Student: The target is Ribosome-binding factor A, from unclassified Bdellovibrionales.
Target sequence: MTVSRRVQRVEKELQHIVAKYLVRGYKGRLRGLVSVSRVESNPKLRTAKVYVSIMGSDEDRDASLESLKDHLHDIQAHVSEQLRMKYVPRISIVLDEGLHRLLRVESLLRDISLEKKSTDQNDSDEE
Starting binder sequence: DDDDILVLIVDRVVLIGDGEPEFSLSELMANARVISVEPGPEDNTFNVAFIANVGGVTILIAANVIARPGYSRRRVRRLLRRQFRRLRRAARRR

Predicted starting complex, target first:
């Protein structure tokens, strides 16, 4: 098992743990429609950035982001309880602009559609 | 208020049509409507599909939606539709 596969599994697990907590145990107030877009951990699993998209007014976005930052300790504690690892990554919350992520996913799907013509270089898989 | 919270995890976005439109996430969701809500892989989660039309491009969005315990898929659909209506109204500035 490679470190990158382990990291990907942990990132996915963190995404779900945080998303569930925001719905079922979170004590702060969230405004707008919230998405946990992705989690990006370093290879050694010491830190993890949790990317959050907040759909709504600018006021909703600012309020929800402030709430998440104010309750980061509680989020970290819940993650530590649920992840069941000896060493749990330190969580930080980052606002995801959403727009970039959606366009990137669309790009990857389009590239897959065109695979018969030729593969772009850089990644052999093209994702 | 807290009783109506939903959190999304977007799994897939598919664009149908020519071009690469730019839009904010709020703009996307203001043009979105729910196509389907089905039980998800875990309790109180749902596999949801949305469709939006922005800049002449049709966008299909598949997401896993996490809800509070006891929410039916009908309630989740209604809450999502309510949230999208709220986004549309905010965008129009009535």
């Amino acid at each position: 098992m490679t470190v990158s596969r382990r990291v990907q599994r942990v990132e996915k697990e963190l995404q779900h743990i945080v998303a569930k907590y925001l719905v079922r145990g979170y004590k702060g107030r969230l405004r707008g429609l919230v998405s946990v877009s992705r989690v990006e951990s370093n290879p050694k699993l010491r830190t993890a950035k949790v990317y959050v998209s907040i759909m709504g007014s600018d006021e909703d976005r600012d309020a929800s982001l402030e709430s998440l930052k104010d309750h980061l300790h509680d989020i970290q504690a819940h993650v530590s309880e649920q992840l069941r690892m000896k060493y749990v990554p330190r969580i930080s919350i980052v606002l995801d602009e959403g727009l970039h992520r959606l366009l990137r996913v669309e790009s990857l799907l389009r590239d897959i559609s065109l695979e018969k013509k030729s593969t772009d270089q850089n990644d052999s898989d093209e994702e | 208020d807290d009783d109506d919270i939903l959190v999304l995890i977007v799994d897939r976005v598919v664009l149908i049509g020519d071009g690469e439109p730019e839009f904010s996430l709020s703009e996307l969701m203001a043009n979105a409507r729910v196509i389907s809500v089905e039980p998800g892989p875990e309790d109180n989660t749902f596999n949801v599909a949305f469709i939006a039309n922005v800049g002449g491009v049709t966008i299909l969005i598949a997401a896993n939606v996490i809800a509070r315990p006891g929410y039916s898929r009908r309630r989740v659909r209604r809450l999502l539709r309510r949230q999208f209506r709220r986004l549309r109204r905010a965008a129009r500035r009535r």
The structures and every change in binding discussed here are computed predictions, and no measurement has confirmed them. The starting design is the first running best. The first variant carries two mutations, I to V at position 9 in strand 1 and L to M at position 28 in helix 1. How does it do?

Tutor: It scores far below the running best, which stays as it is. I9 of the binder rests against the target's Q15, H16 and A19, while V9 keeps only Q15. Position 28 has no steady target contact with either side chain. The backbone hydrogen bond from the binder's D43 to the target's R24 also disappears. The shorter valine probably fills the space beside the target's helix less well, though the paired mutation means I9V can't take all the blame.

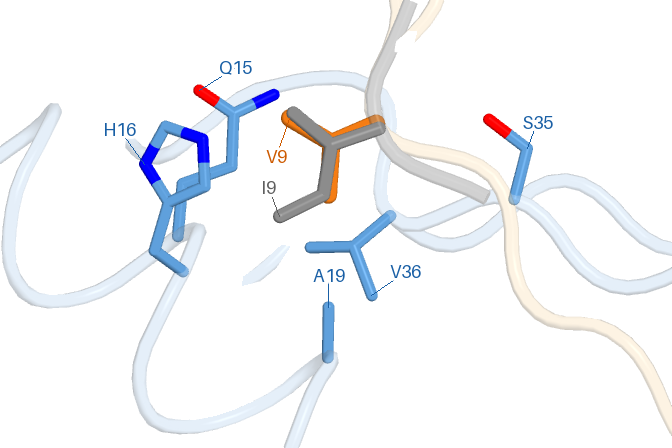
I to V at position 9, with the old side chain in gray, the new one in orange and the target's Q15, H16, A19, S35 and V36 in blue. Throughout, dashed lines are the polar contacts of just the one model drawn; the text follows the consensus of the predictions, so the two can differ.

Student: What if position 9 goes the other way in size, I to W?

Tutor: That variant is also predicted to bind far more weakly, so the running best is unchanged. The isoleucine's contacts with Q15, H16 and A19 can't be compared with new ones, because the model doesn't place W9 reliably. This mutation is alone, so the drop belongs to it. A likely reason is bulk: tryptophan is much larger than isoleucine.

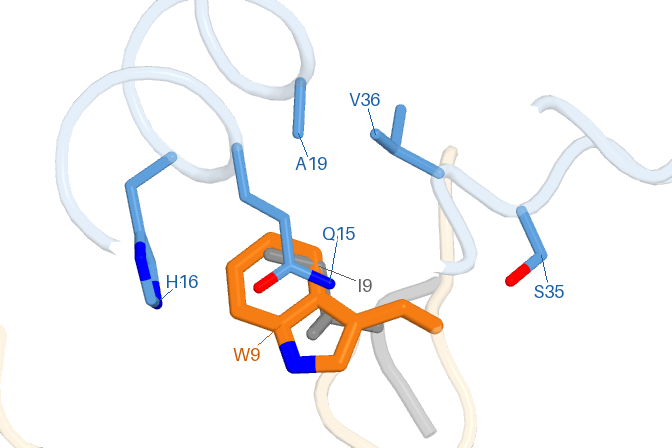
I to W at position 9, laid onto the earlier design's pose, near the target's Q15, H16, A19, S35 and V36.

Student: Next come I to A at position 5, in a loop, and V to I at position 7, in strand 1, together.

Tutor: The pair scores below the running best, and neither is kept. I5 sits against the target's V23, and A5 hardly reaches it. Meanwhile I7 keeps the valine's contacts with A19, V23 and V34 and adds L22. The binder shifts in the model, R12 gains L108, and D43 loses its backbone hydrogen bond to R24. The small alanine giving up greasy contact may be what costs, but the two mutations weren't separated.

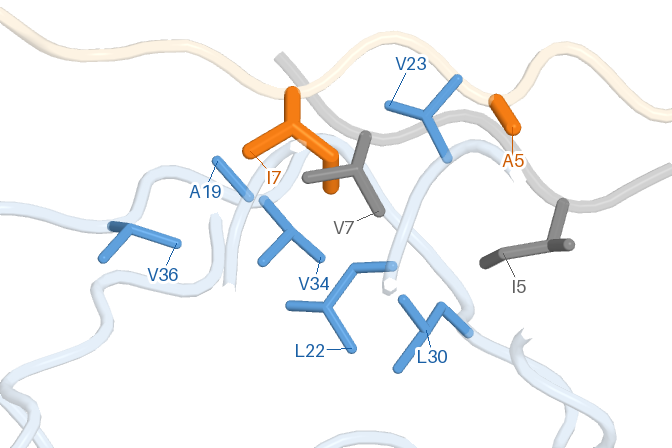
I to A at position 5 and V to I at position 7, with the target's A19, L22, V23, L30, V34 and V36.

Student: In helix 1, L to V at position 25?

Tutor: This one is predicted to bind more weakly, and the running best holds. Oddly, the contact list grows. L25 touches only the target's M55, whereas V25 touches S53, M55, E97 and L99, and the binder's R86 forms a salt bridge with D60 as the pose shifts. The contacts don't explain the loss, a reminder that a longer list needn't mean a better design.

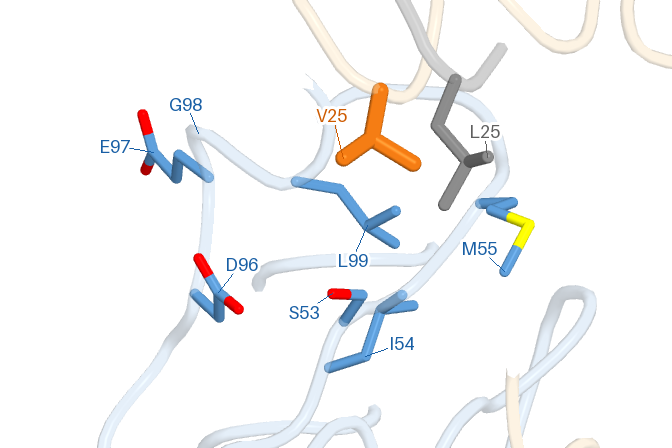
L to V at position 25, with the target's S53, I54, M55, D96, E97, G98 and L99.

Student: How about E to N at position 42, in a loop?

Tutor: It falls below the running best and is dropped. E42 makes a salt bridge with the target's K20, and N42 has no steady target contact. D43 next door loses its backbone hydrogen bond to R24 as well, and the pose shifts. Asparagine carries no charge, so it can't replace the attraction to a positive lysine, which is the probable cost here.

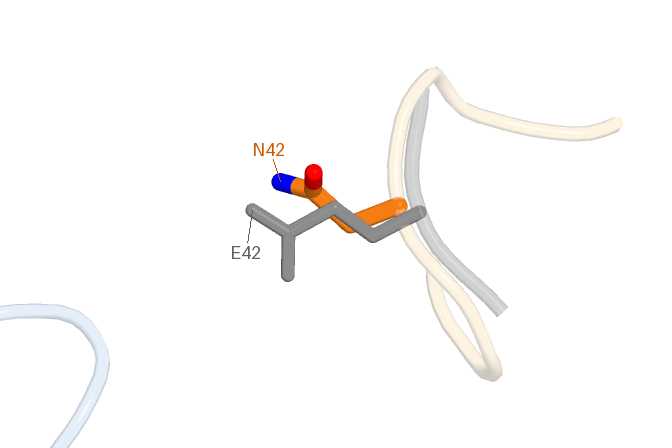
E to N at position 42, with the old binder laid onto the new pose and no target residue close enough to be drawn.

Student: And R to K at position 12 in strand 1, keeping the positive charge?

Tutor: Little changes: the variant scores about level with the running best, so it isn't carried forward. R12 only grazes the target's L109, and K12 has no steady contact at all. D43's hydrogen bond to R24 is lost again, this time without a clear penalty. Position 12 probably matters little because it has so little contact to lose.

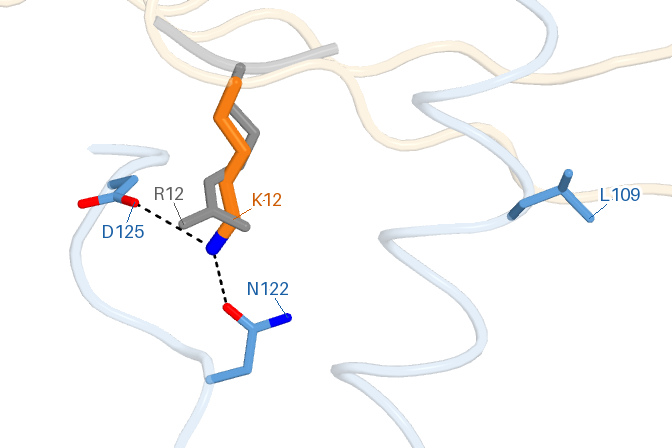
R to K at position 12, with the target's L109, N122 and D125.

Student: Two residues along the same strand, V to A at position 14?

Tutor: Again the score is roughly even, and the running best stays. V14 has no steady target contact; A14 rests against the target's L109, and the binder's F23 picks up L102. Those gains don't show up in the prediction, perhaps because alanine is small and offers little greasy surface.

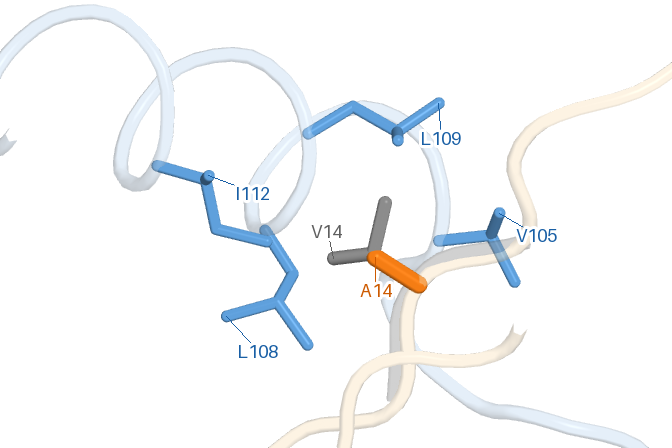
V to A at position 14, with the old binder laid onto the new pose, near the target's V105, L108, L109 and I112.

Student: The next variant combines E to Y at position 22, in strand 2, with L to I at position 25, in helix 1.

Tutor: It is predicted to bind much more weakly, so both are discarded. E22 has no steady target contact, while Y22 reaches the target's H100. I25 keeps the leucine's contact with M55 and adds L99. Yet the pose shifts and D43 loses its hydrogen bond to R24. The new contacts don't account for so large a drop, and the pair doesn't show which mutation is responsible.

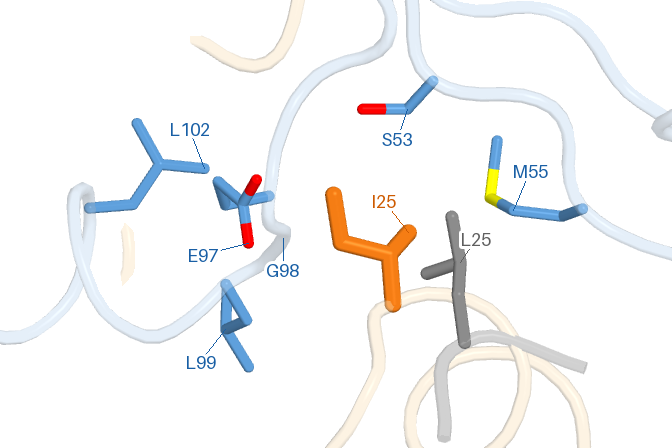
L to I at position 25, with the target's S53, M55, E97, G98, L99 and L102.

Student: Then E to V at position 22, by itself?

Tutor: This variant scores above the running best and takes its place. Neither E22 nor V22 has a steady target contact of its own, so the gain isn't a direct one. Nearby, however, the binder's L15 now meets the target's L109, F23 meets L102 and S26 meets M55. Swapping a charged side chain for a greasy one may suit these largely greasy surroundings.

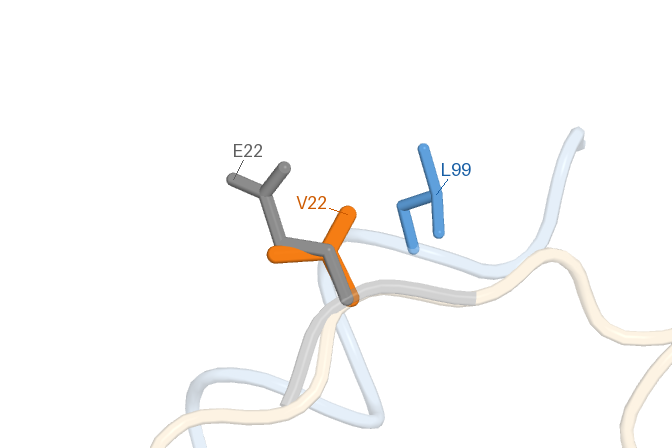
E to V at position 22, with the target's L99.

Student: With V22 now in the running best, take I to S at position 9 plus A to Q at position 67, in a loop.

Tutor: The score drops far below the running best, and V22 goes forward without them. I9 still rests on Q15, H16 and A19, and A67 grazes V23 and R24, but the model places neither S9 nor Q67 reliably. Serine is small and polar, probably a poor stand-in for isoleucine's greasy bulk. Q67 came along too, so its share is unknown.

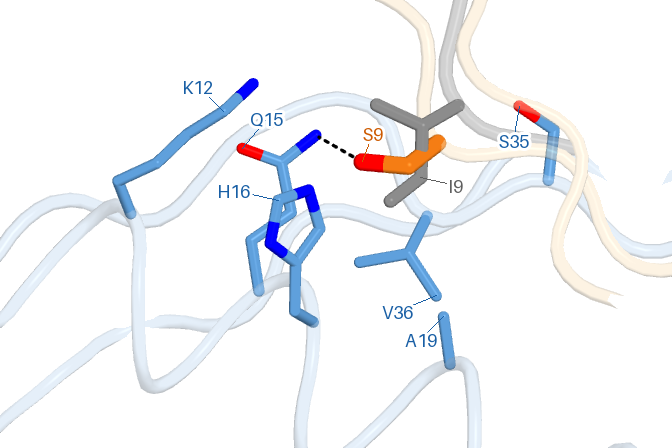
I to S at position 9, with the target's K12, Q15, H16, A19, S35 and V36.

Student: What about I to T at position 9 with P to R at position 21, in strand 2?

Tutor: Far weaker predicted binding, and no change to the running best. T9 keeps Q15 and gains V36 but loses H16 and A19. P21 hardly touches the target's E106, and R21 hardly touches L103. As the pose shifts, V14 gains L108, but the contacts that arrived with V22, from L15, F23 and S26, all vanish. Threonine's polar group may suit this spot poorly, though R21 could share the blame.

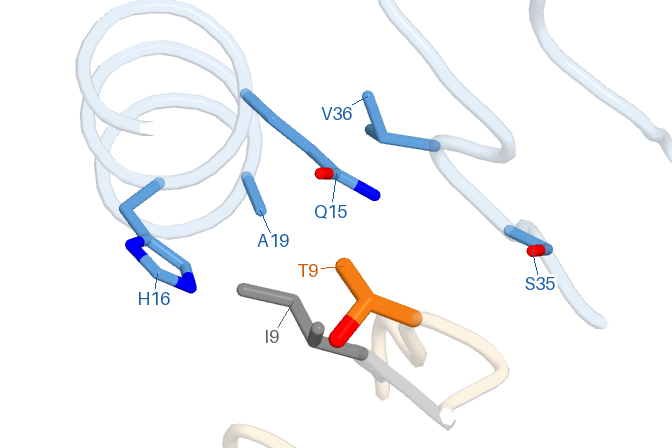
I to T at position 9, with the target's Q15, H16, A19, S35 and V36.

Student: Over in helix 2, A to L at position 90?

Tutor: This variant is predicted to bind more tightly and becomes the running best. A90 has no steady target contact, whereas L90 lies against the target's G56 and S57. The rearrangement isn't all favorable: L15 trades L109 for L102, V14 gains V105, R68 loses its side-chain hydrogen bond to V23's backbone, and R86 ends up near the like-charged R31. The larger greasy side chain reaching a new patch is the likely benefit.

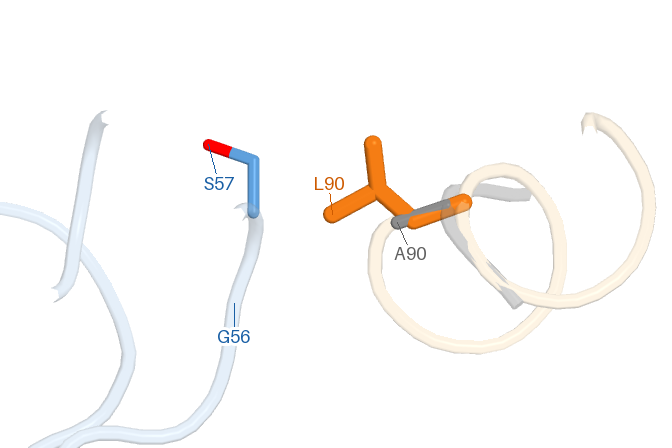
A to L at position 90, with the old binder laid onto the new pose, near the target's G56 and S57.

Student: Now, with V22 and L90 in place, P to S at position 21?

Tutor: It's close to a tie, so the proline stays. P21 lightly touches the target's H100, R101 and L102, and S21 lightly touches only R101. With contacts this slight on both sides, a small effect is no surprise.

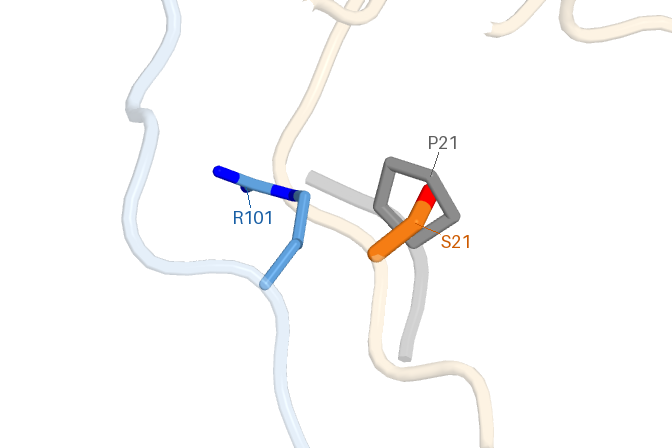
P to S at position 21, with the old binder laid onto the new pose, near the target's R101.

Student: Next, L to Y at position 6, in a loop, and M to Q at position 29, in helix 1.

Tutor: Together they score far below the running best. M29 rests on the target's M55; Q29 does too, adding G56 and a side-chain hydrogen bond to G56's backbone. Y6, like L6, makes only slight contact, without V23. Elsewhere L87 gains L33, but V7 loses V34, V14 loses V105 and L15 loses L102. The losses may outweigh the new hydrogen bond, but which mutation causes them isn't resolved.

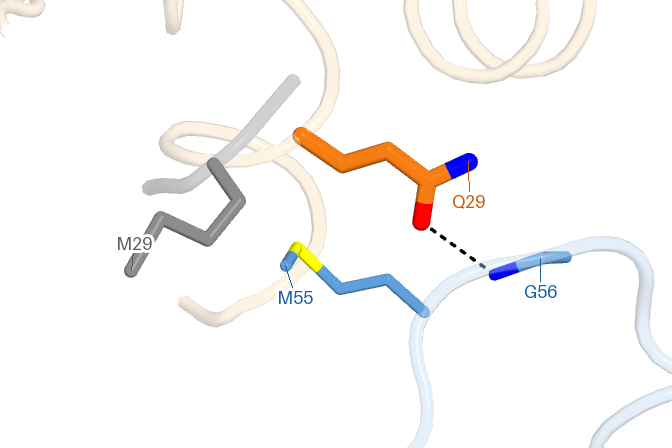
M to Q at position 29, with the target's M55 and G56.

Student: And a neighboring pair in a loop, A to D at position 67 and R to Y at position 68?

Tutor: Predicted binding is much weaker, and the running best survives. A67 only grazes the target's V23, while R68 rests firmly on it. In the variant, neither D67 nor Y68 is placed reliably, so there are no new contacts to interpret. One mutation adds a negative charge and the other removes a positive one; the prediction can't say which matters more.

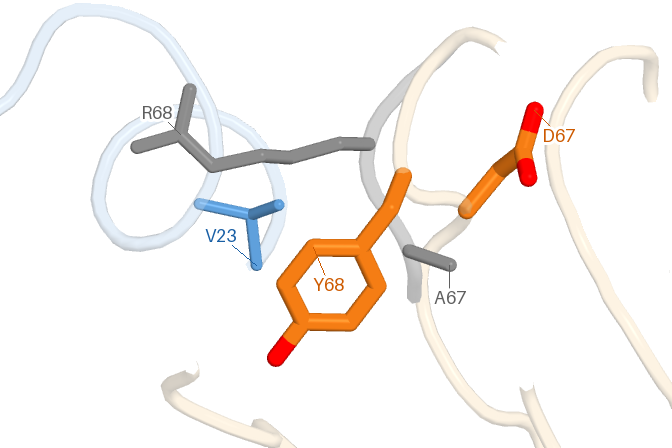
A to D at position 67 and R to Y at position 68, laid onto the earlier design's pose, near the target's V23.

Student: Now L to P at position 15, in strand 1, together with P to G at position 21, in strand 2.

Tutor: The pair scores above the running best, and both mutations are carried forward. P15 keeps the leucine's contact with the target's L102. G21 swaps the proline's light touches for a backbone-to-backbone hydrogen bond with L102. Around them, V13 gains H100, E20 gains L103 and V22 gains R101, while V14 loses V105. The new backbone bond may help, but credit belongs to the pair, since neither was tried alone.

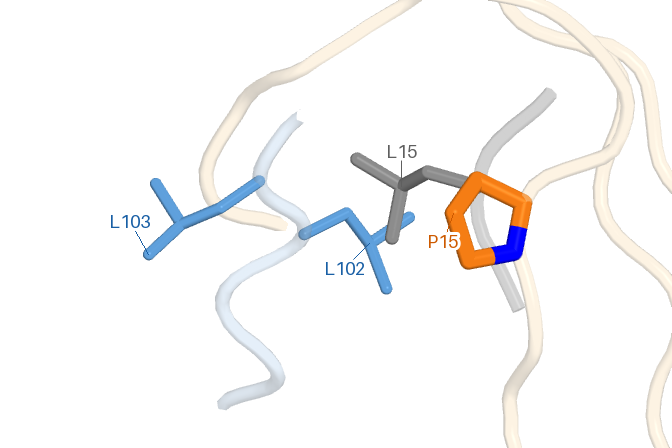
L to P at position 15, with the target's L102 and L103.

Student: In helix 1, S to Q at position 26?

Tutor: No clear change, so serine remains. S26 touches the target's M55. Q26 keeps that, adds G56, and forms side-chain hydrogen bonds to G56's backbone and to R61. On paper that looks richer, yet the prediction hardly moves, and the contacts don't say why.

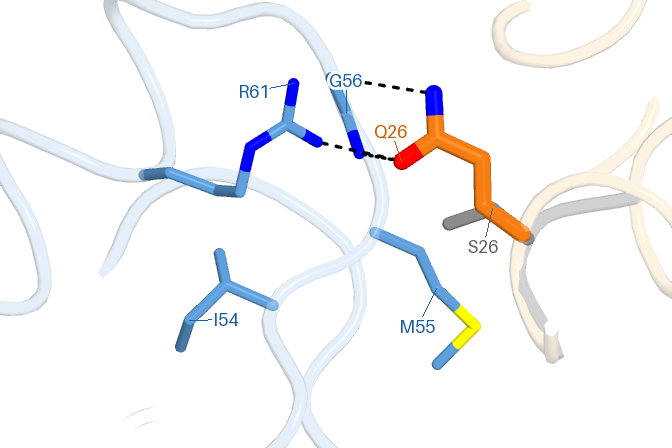
S to Q at position 26, with the target's I54, M55, G56 and R61.

Student: What of I to F at position 66, in strand 5, with Q to Y at position 83, in helix 2?

Tutor: This one lands about even and isn't adopted. F66 keeps the isoleucine's contacts with A19, K20 and V23 and adds H16; Y83 keeps L33 and adds G32. In exchange, R68 loses both its contact with V23 and its hydrogen bond to that residue's backbone, and F84 loses L33. Gains and losses may roughly cancel.

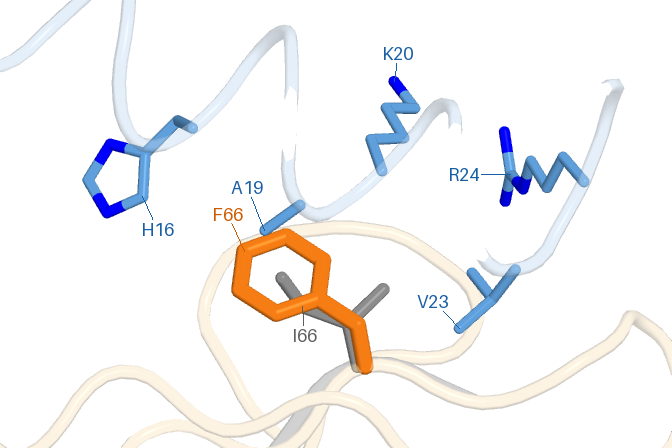
I to F at position 66, with the target's H16, A19, K20, V23 and R24.

Student: And V to E at position 7, back in strand 1?

Tutor: It is predicted to bind far more weakly, and the running best stands. V7 sits among the target's A19, V23 and V34, all greasy, and the model can't place E7 with confidence. Putting a negative charge in such surroundings is the probable problem, and no other mutation confuses the reading.

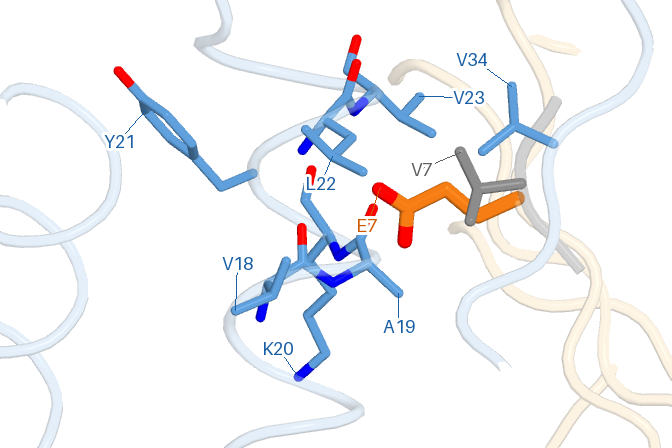
V to E at position 7, laid onto the earlier design's pose, near the target's V18, A19, K20, Y21, L22, V23 and V34.

Student: Which design is the overall best, then?

Tutor: The one carrying V22, L90, P15 and G21, which scores far above the starting design.
Final binder sequence: DDDDILVLIVDRVVPIGDGEGVFSLSELMANARVISVEPGPEDNTFNVAFIANVGGVTILIAANVIARPGYSRRRVRRLLRRQFRRLRRLARRR

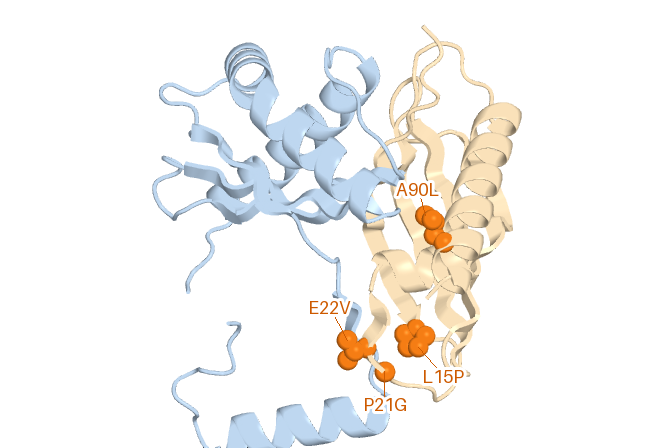
The whole final complex, with the target in pale blue, the binder in pale orange and the side chains that differ from the start as orange spheres.

Student: So what does this target want from a binder?

Tutor: The predictions favor a greasy strand 1 against the target's helix and neighboring strand. Position 9 wants isoleucine: tryptophan alone does badly, and valine, serine and threonine do badly in pairs. Position 7 wants a greasy side chain, not a charged one; isoleucine there was tried only alongside I5A, so it remains open. L8 was never varied, but its backbone hydrogen bonds with V34, S35 and V36 look worth keeping.

Around the target's K20, keep the negative charge of E42. Near V23, keep I5 and R68, with the caution that both were changed only in pairs. Position 66 appears to tolerate either isoleucine or phenylalanine.

Around M55, leucine at position 25 is favored over valine, and isoleucine fared badly only alongside Y22. Keep M29 too, though its glutamine came paired with Y6. Position 26 accepts serine or glutamine, and L90 adds useful greasy contact at G56 and S57.

Along the target's L99 to L103, valine at position 22 beats glutamate, and P15 with G21 helps as a pair. Serine at 21 changes little, so simply removing that proline may not be enough.

Avoid charge in greasy pockets, poorly fitting side chains at position 9, and judging a mutation by its number of contacts alone.